Mutating a minibinder against a Moorella DUF4829 domain-containing protein

The site on this target, a DUF4829 domain-containing protein from Moorella, posed a mixed chemical problem. Its helices and strands placed hydrophobic side chains among polar groups, and a 91-residue helical binder had to cover the former without depriving the latter of hydrogen-bond partners. All structures and effects on binding were computed, not measured.

Target sequence, possibly a single domain: MRACKYFSLGLFLGIGLTWGWFALFPSDRVMESALPATAGVQEQAQPFAVIYNFYHALEEGREETCRSLVVPEFQAALAGRPFIQQLQRLRQQDPSLKFVFFLINEQEVDLKAGTAWARGSAEWVSTSKGTFSIRQKIFLLNQQGQWKIQAIEEQG

Starting binder: DLEEIVELVKEILEAIKGGSDEAEDLIERFIKKLDDPSDLNFVLQFIANKAKENGKDSKDDAKEVFYAFKDARKGDDDAVKKLLNAFKKIV

Predicted structure:
Amino acid sequence: MRACKYFSLGLFLGIGLTWGWFALFPSDRVMESALPATAGVQEQAQPFAVIYNFYHALEEGREETCRSLVVPEFQAALAGRPFIQQLQRLRQQDPSLKFVFFLINEQEVDLKAGTAWARGSAEWVSTSKGTFSIRQKIFLLNQQGQWKIQAIEEQG
Amino acid sequence: DLEEIVELVKEILEAIKGGSDEAEDLIERFIKKLDDPSDLNFVLQFIANKAKENGKDSKDDAKEVFYAFKDARKGDDDAVKKLLNAFKKIV
Repeated sequence: MRACKYFSLGLFLGIGLTWGWFALFPSDRVMESALPATAGVQEQAQPFAVIYNFYHALEEGREETCRSLVVPEFQAALAGRPFIQQLQRLRQQDPSLKFVFFLINEQEVDLKAGTAWARGSAEWVSTSKGTFSIRQKIFLLNQQGQWKIQAIEEQG
Repeated sequence: DLEEIVELVKEILEAIKGGSDEAEDLIERFIKKLDDPSDLNFVLQFIANKAKENGKDSKDDAKEVFYAFKDARKGDDDAVKKLLNAFKKIV
């Protein structure tokens, strides 16, 4: 079974996800690519897939999906985050708002601790505001083999 | 399949580097095969990393690929050429 389990290190209960067998890129340094030559984009890169899925859900206004992608402790605070409120207001005022990508500049994965973080920028576009970026550091936690967003720190 | 899509991107870059006429055919296959938005972000991250390795502006190059790909999804006949030009910048 592949679905959500592909995005979780600890859920290798059938087939792991990319970061189960490939999340062992040991580096103190910024890992510029979680993508080795042929198989690197599989389970190894999937700790950060939750970020992409979160922003796509946010773009589409799928609030329950957004909540399901973060840890329970962050769910209550999520709606109060300034960038969430700003994006929600912009989406209401400008239906053309689209998520472009989240590009990672720095990252770290600790499979033994079940933790990861990525520092990068989420790029957005809308007719009214053009292209704009929100710089963020996003902390990830593996809960029972499923990677979820633990915290989002805005960089300003 | 994300692995197949990333291999296709690698083939596109190699074809461009080698001056091969295959690049446009490979780009057409890339457009057809990539339909999952999350897979697109992985590809754009790969592009950004590759541009950075080559001393290029990784963010602008990834953005150019993104918009050219979106034009291709809308059926823009020039999108294959736009994608080709975008890929050429990171080689």

Each variant was made from the reference, the best design at that point. Residues are the binder's unless assigned to the target.

1. For the p.Glu7Met/p.Phe42Tyr/p.Phe46Tyr variant, predicted affinity fell relative to the starting reference. Phe42, in helix 3, had rested against target Ala45, Ala49 and Tyr52, whereas Tyr42 met target Val41 and Ala45 in a shifted pose. A hydroxyl may have suited this largely apolar patch poorly, although it was not tested alone. Met7 and Tyr46 made no lasting contact.

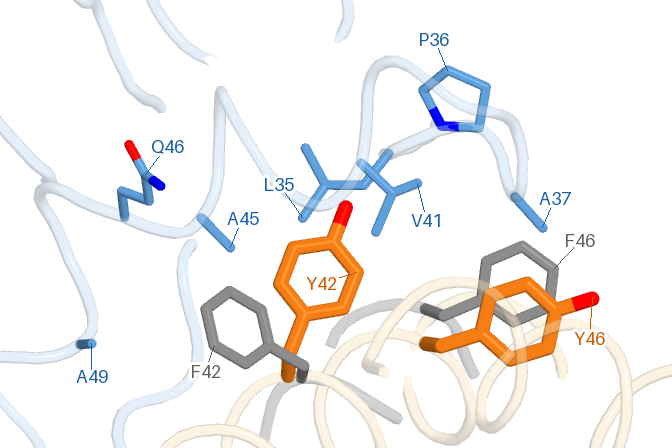
p.Phe42Tyr/p.Phe46Tyr near target Val41, Ala45 and Ala49, with old side chains gray, new ones orange and target residues blue. Each close-up shows one of several predicted models, with close polar atoms joined by dashes; the discussion ignores those that don't recur across predictions.

2. p.Ser38Ala/p.Asn41Gln/p.Lys63Ile was predicted to enhance affinity and became the reference. Gln41 preserved the packing against target Tyr52 and Phe101 and the hydrogen bond to the target's Phe102 backbone, while position 38 remained marginal. In helix 4, Ile63 gave up a salt bridge to target Glu123 and only grazed the strands. That bridge appeared dispensable, but no single mutation could be credited.

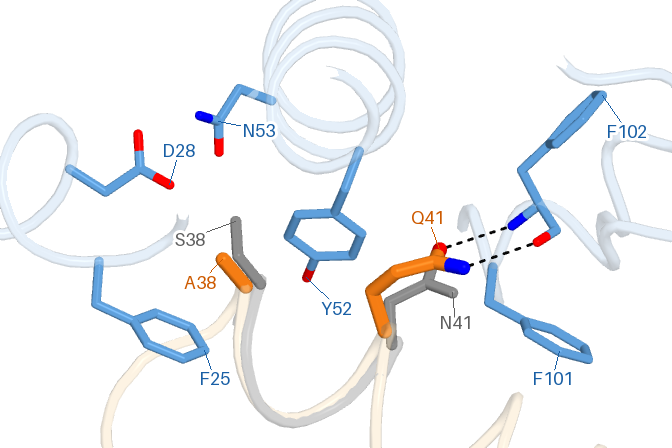
p.Ser38Ala/p.Asn41Gln near target Tyr52, Phe101 and Phe102, with the old binder overlaid on the new pose.

3. Adding p.Gln41Asn/p.Leu44Ile/p.Asn49Asp was expected to make binding much weaker. Asn41 hydrogen-bonded to target Tyr52 instead of the strand backbone, Ile44 kept target Phe101 but lost Val100, and Asp49 found no partner. Since asparagine had reached that backbone in the starting design, its shorter length was probably not the whole explanation.

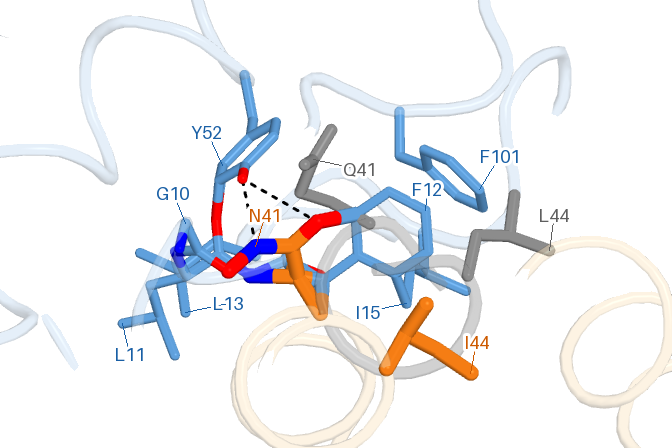
p.Gln41Asn/p.Leu44Ile beside target Tyr52 and Phe101.

4. For p.Lys10Arg/p.Phe42Leu/p.Lys59Met, computed affinity fell sharply. Met59 lay against target Leu103 and Glu123 but lacked lysine's positive charge, a plausible cost beside a carboxylate. Position 42 also lost its ring and brushed target Gln46 instead of Ala45. Arg10 stayed off the interface.

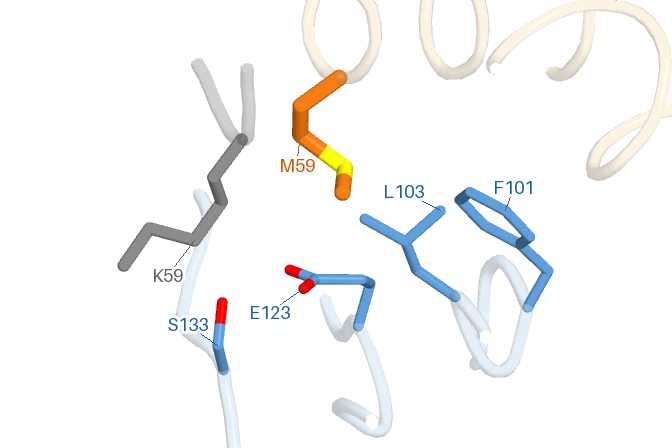
p.Lys59Met among target Leu103, Glu123 and Ser133.

5. p.Phe42Asn/p.Phe46Trp/p.Ile63Ala was predicted to reduce affinity greatly. Asn42 lost a light contact with target Ala45, Ala63 skimmed only target Thr131, and Trp46 engaged nothing steadily. Removing hydrophobic bulk at 42 and 63 may have mattered, although their earlier contacts had been faint.

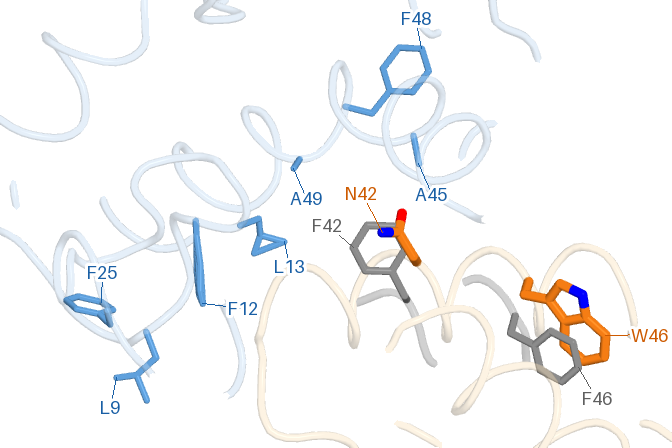
p.Phe42Asn/p.Phe46Trp with target Ala45, Phe48 and Ala49.

6. Adding p.Asp39Glu/p.Phe46Leu/p.Glu53Ala left modelled binding about the same, and the reference stood. None of these helix 3 positions had held the target steadily, and afterwards only Leu46 grazed it, at target Gly16. Their peripheral placement probably explained the tolerance.

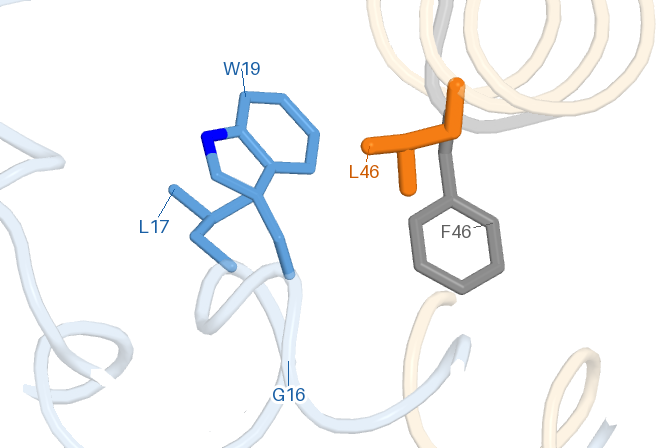
p.Phe46Leu near target Gly16 and Trp19, with the old binder overlaid on the new pose.

7. For p.Ala38Ile/p.Gln45Val/p.Lys59Tyr, predicted affinity dropped steeply. The variant could not be placed reliably, so its contacts were unknown. Valine could not reproduce the side-chain hydrogen bond from Gln45 to the target's Ile104 backbone, and Tyr59 removed the charge that had faced target Glu123. Either loss, or the added bulk at 38, could have contributed.

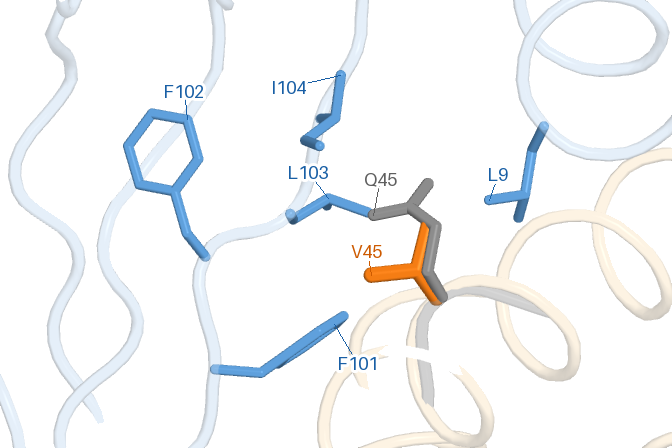
p.Gln45Val near target Leu103 and Ile104, with the variant overlaid on the earlier pose.

8. p.Asp39Glu/p.Ala48Leu/p.Glu53Gln was predicted to reduce affinity substantially. Ala48 had touched target Phe101; Leu48 also reached target Leu103, but Leu44 lost target Val100 and Ala62 lost target Phe101. Positions 39 and 53 made no stable contacts and had tolerated change in variant 6, so crowding by Leu48 seemed the likeliest cause.

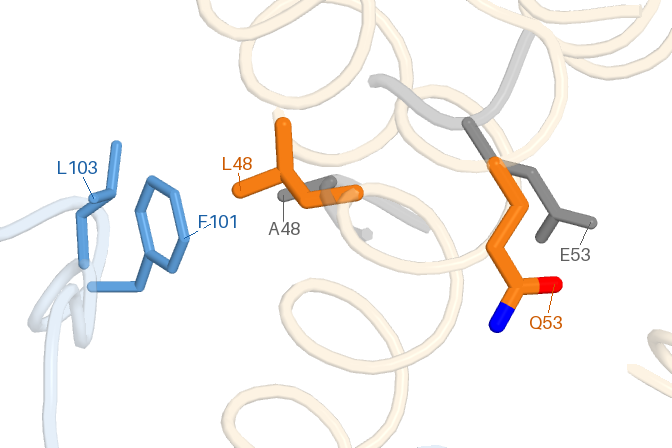
p.Ala48Leu/p.Glu53Gln with target Phe101 and Leu103, the old binder overlaid on the new pose.

9. Adding p.Ala62Leu alone was expected to weaken binding. This helix 4 position met target Phe101 before and after, but the pose moved and Leu44 parted from target Val100. The larger side chain apparently disturbed a close fit, and a new salt bridge from Lys59 to target Glu123 did not compensate.

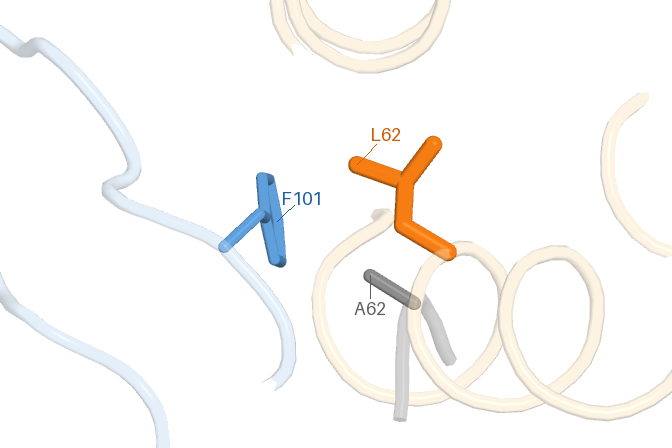
p.Ala62Leu against target Phe101.

10. For p.Val6Leu, predicted affinity rose, and the mutation was carried forward. Neither side chain at this helix 1 position contacted the target steadily, yet Phe42 gained packing against target Phe48 and Ala49. The effect was presumably indirect, perhaps through adjusted packing among the binder's helices.

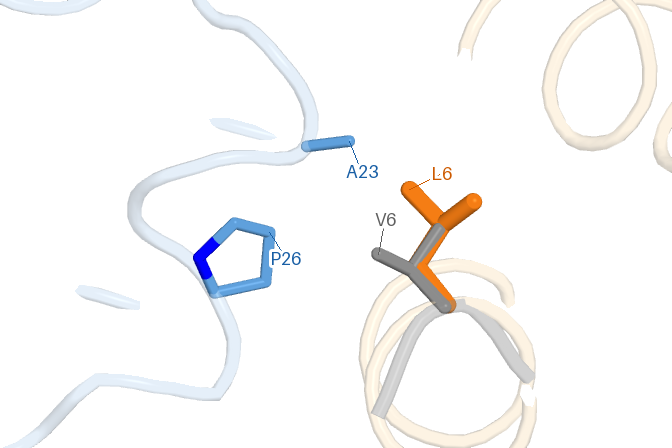
p.Val6Leu with target Ala23 and Pro26, the old binder overlaid on the new pose.

11. p.Pro37Gly/p.Glu64Lys/p.Tyr67Phe was predicted to enhance affinity and became the reference. Gly37 touched target Tyr52 more lightly than proline had, while neighbouring Ala38 settled onto target Ala49. Phe67 retained the contact with target Val125, and Lys64 had no partner. A more flexible loop or a less polar ring could have helped, but neither was isolated.

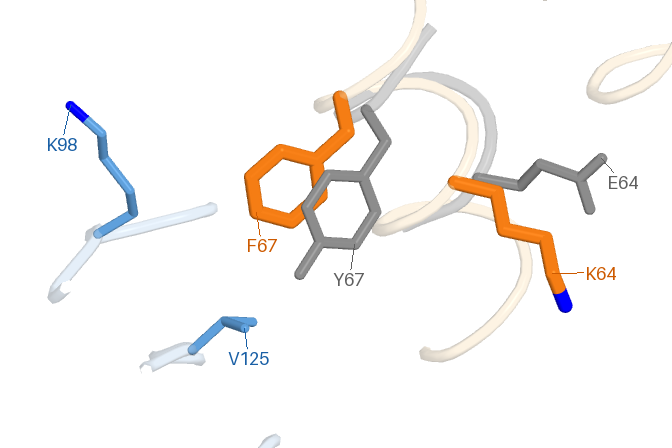
p.Glu64Lys/p.Tyr67Phe near target Lys98 and Val125.

12. Adding p.Leu44Ile/p.Phe46Gln/p.Lys50Tyr made modelled binding far weaker. Ile44 again lost target Val100, Gln46 lost a glancing contact with target Trp19, and Tyr50 remained unengaged. Phe42 also left target Phe48 and Ala49. Together with variant 3, this suggested that β-branching fitted position 44 poorly, though both variants carried other mutations.

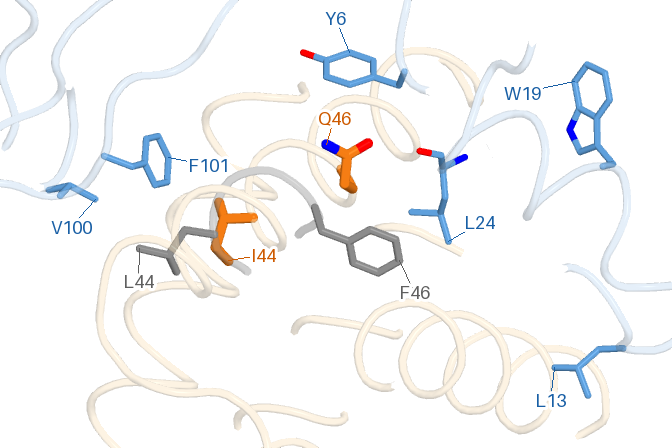
p.Leu44Ile/p.Phe46Gln with target Trp19, Val100 and Phe101.

13. For p.Lys50Tyr alone, computed affinity stayed roughly level, and the mutation was not kept. Unlike lysine, Tyr50 packed against target Trp19, but Lys59 lost target Leu103, possibly offsetting the gain. This pointed to Ile44 or Gln46 as the liability in variant 12.

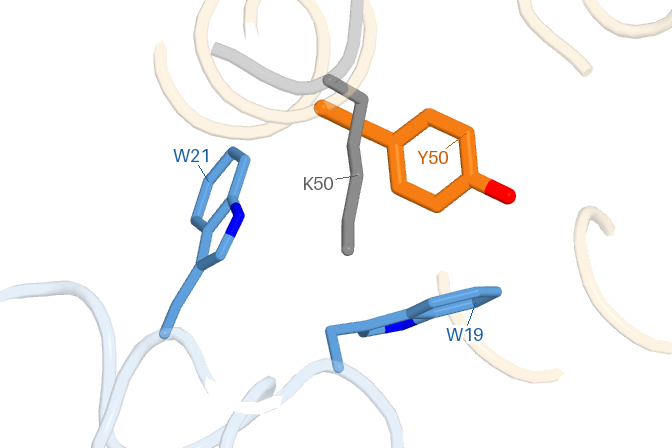
p.Lys50Tyr beside target Trp19 and Trp21.

14. p.Phe46Gln/p.Ala48Lys/p.Phe66Met was predicted to reduce affinity severely. Position 48 moved from target Phe101 to Leu103, Gln46 again missed target Trp19, and Met66 touched target Phe101 as well as Val100. Phe42 lost target Phe48 and Ala49, and Leu44 lost target Val100. A long, charged residue at 48 plausibly disrupted this hydrophobic face, echoing variant 8.

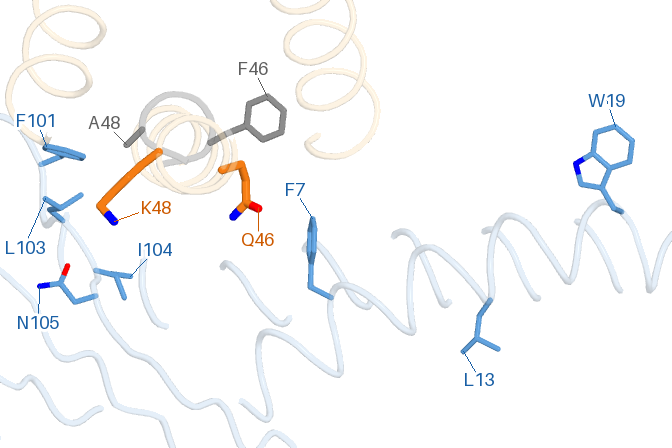
p.Phe46Gln/p.Ala48Lys near target Trp19, Phe101 and Leu103.

15. Adding p.Asp1Ser/p.Ala62Leu/p.Phe66Met was expected to make binding much weaker. The binder adopted a different pose, in which position 62 lost target Phe101 and Met66 spanned target Val100 and Phe101. Ser1 stayed clear. The penalty exceeded that of p.Ala62Leu on an earlier reference, hinting at an added cost of replacing Phe66.

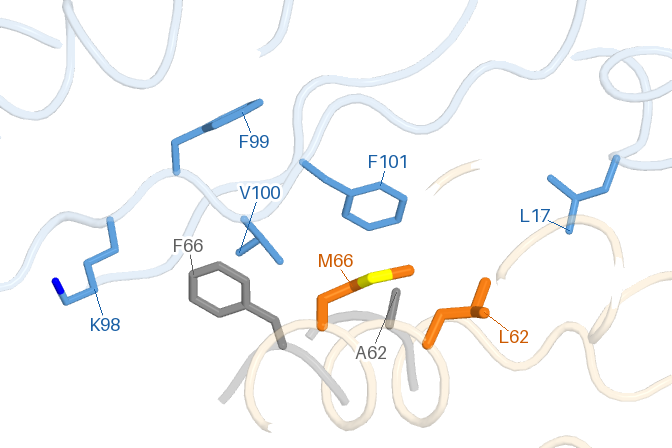
p.Ala62Leu/p.Phe66Met with target Val100 and Phe101.

The best design overall was variant 11, carrying p.Val6Leu/p.Pro37Gly/p.Ser38Ala/p.Asn41Gln/p.Lys63Ile/p.Glu64Lys/p.Tyr67Phe. It was predicted to bind far better than the starting binder, with a confidently modelled interface.

Final binder: DLEEILELVKEILEAIKGGSDEAEDLIERFIKKLDDGADLQFVLQFIANKAKENGKDSKDDAIKVFFAFKDARKGDDDAVKKLLNAFKKIV

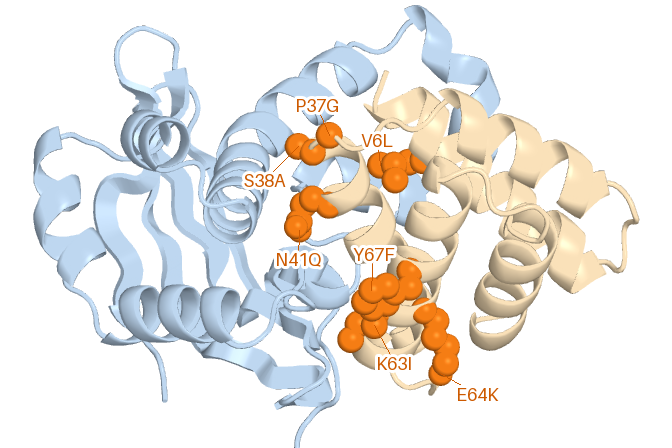
The final complex, with the target pale blue, the binder pale orange and mutated side chains as orange spheres.

The predictions favored hydrophobic cover of the target's strands: Leu44, Ile63 and Phe66 on target Val100, Phe67 on target Val125, and small alanines at 48 and 62 against target Phe101. On the target's helical patch, they favored aromatic Phe42 and compact Ala38, with Leu6 apparently helping indirectly. The preferred design also supplied polar partners, with Gln41 and Gln45 hydrogen-bonded to the backbone of target Phe102 and Ile104, and Lys59 beside target Glu123 and Ser133.

The clearest change to avoid was leucine at 62. Evidence from combined mutations also argued against bulk at 48, isoleucine at 44, and replacing Phe42, Gln45, Lys59 or Phe66.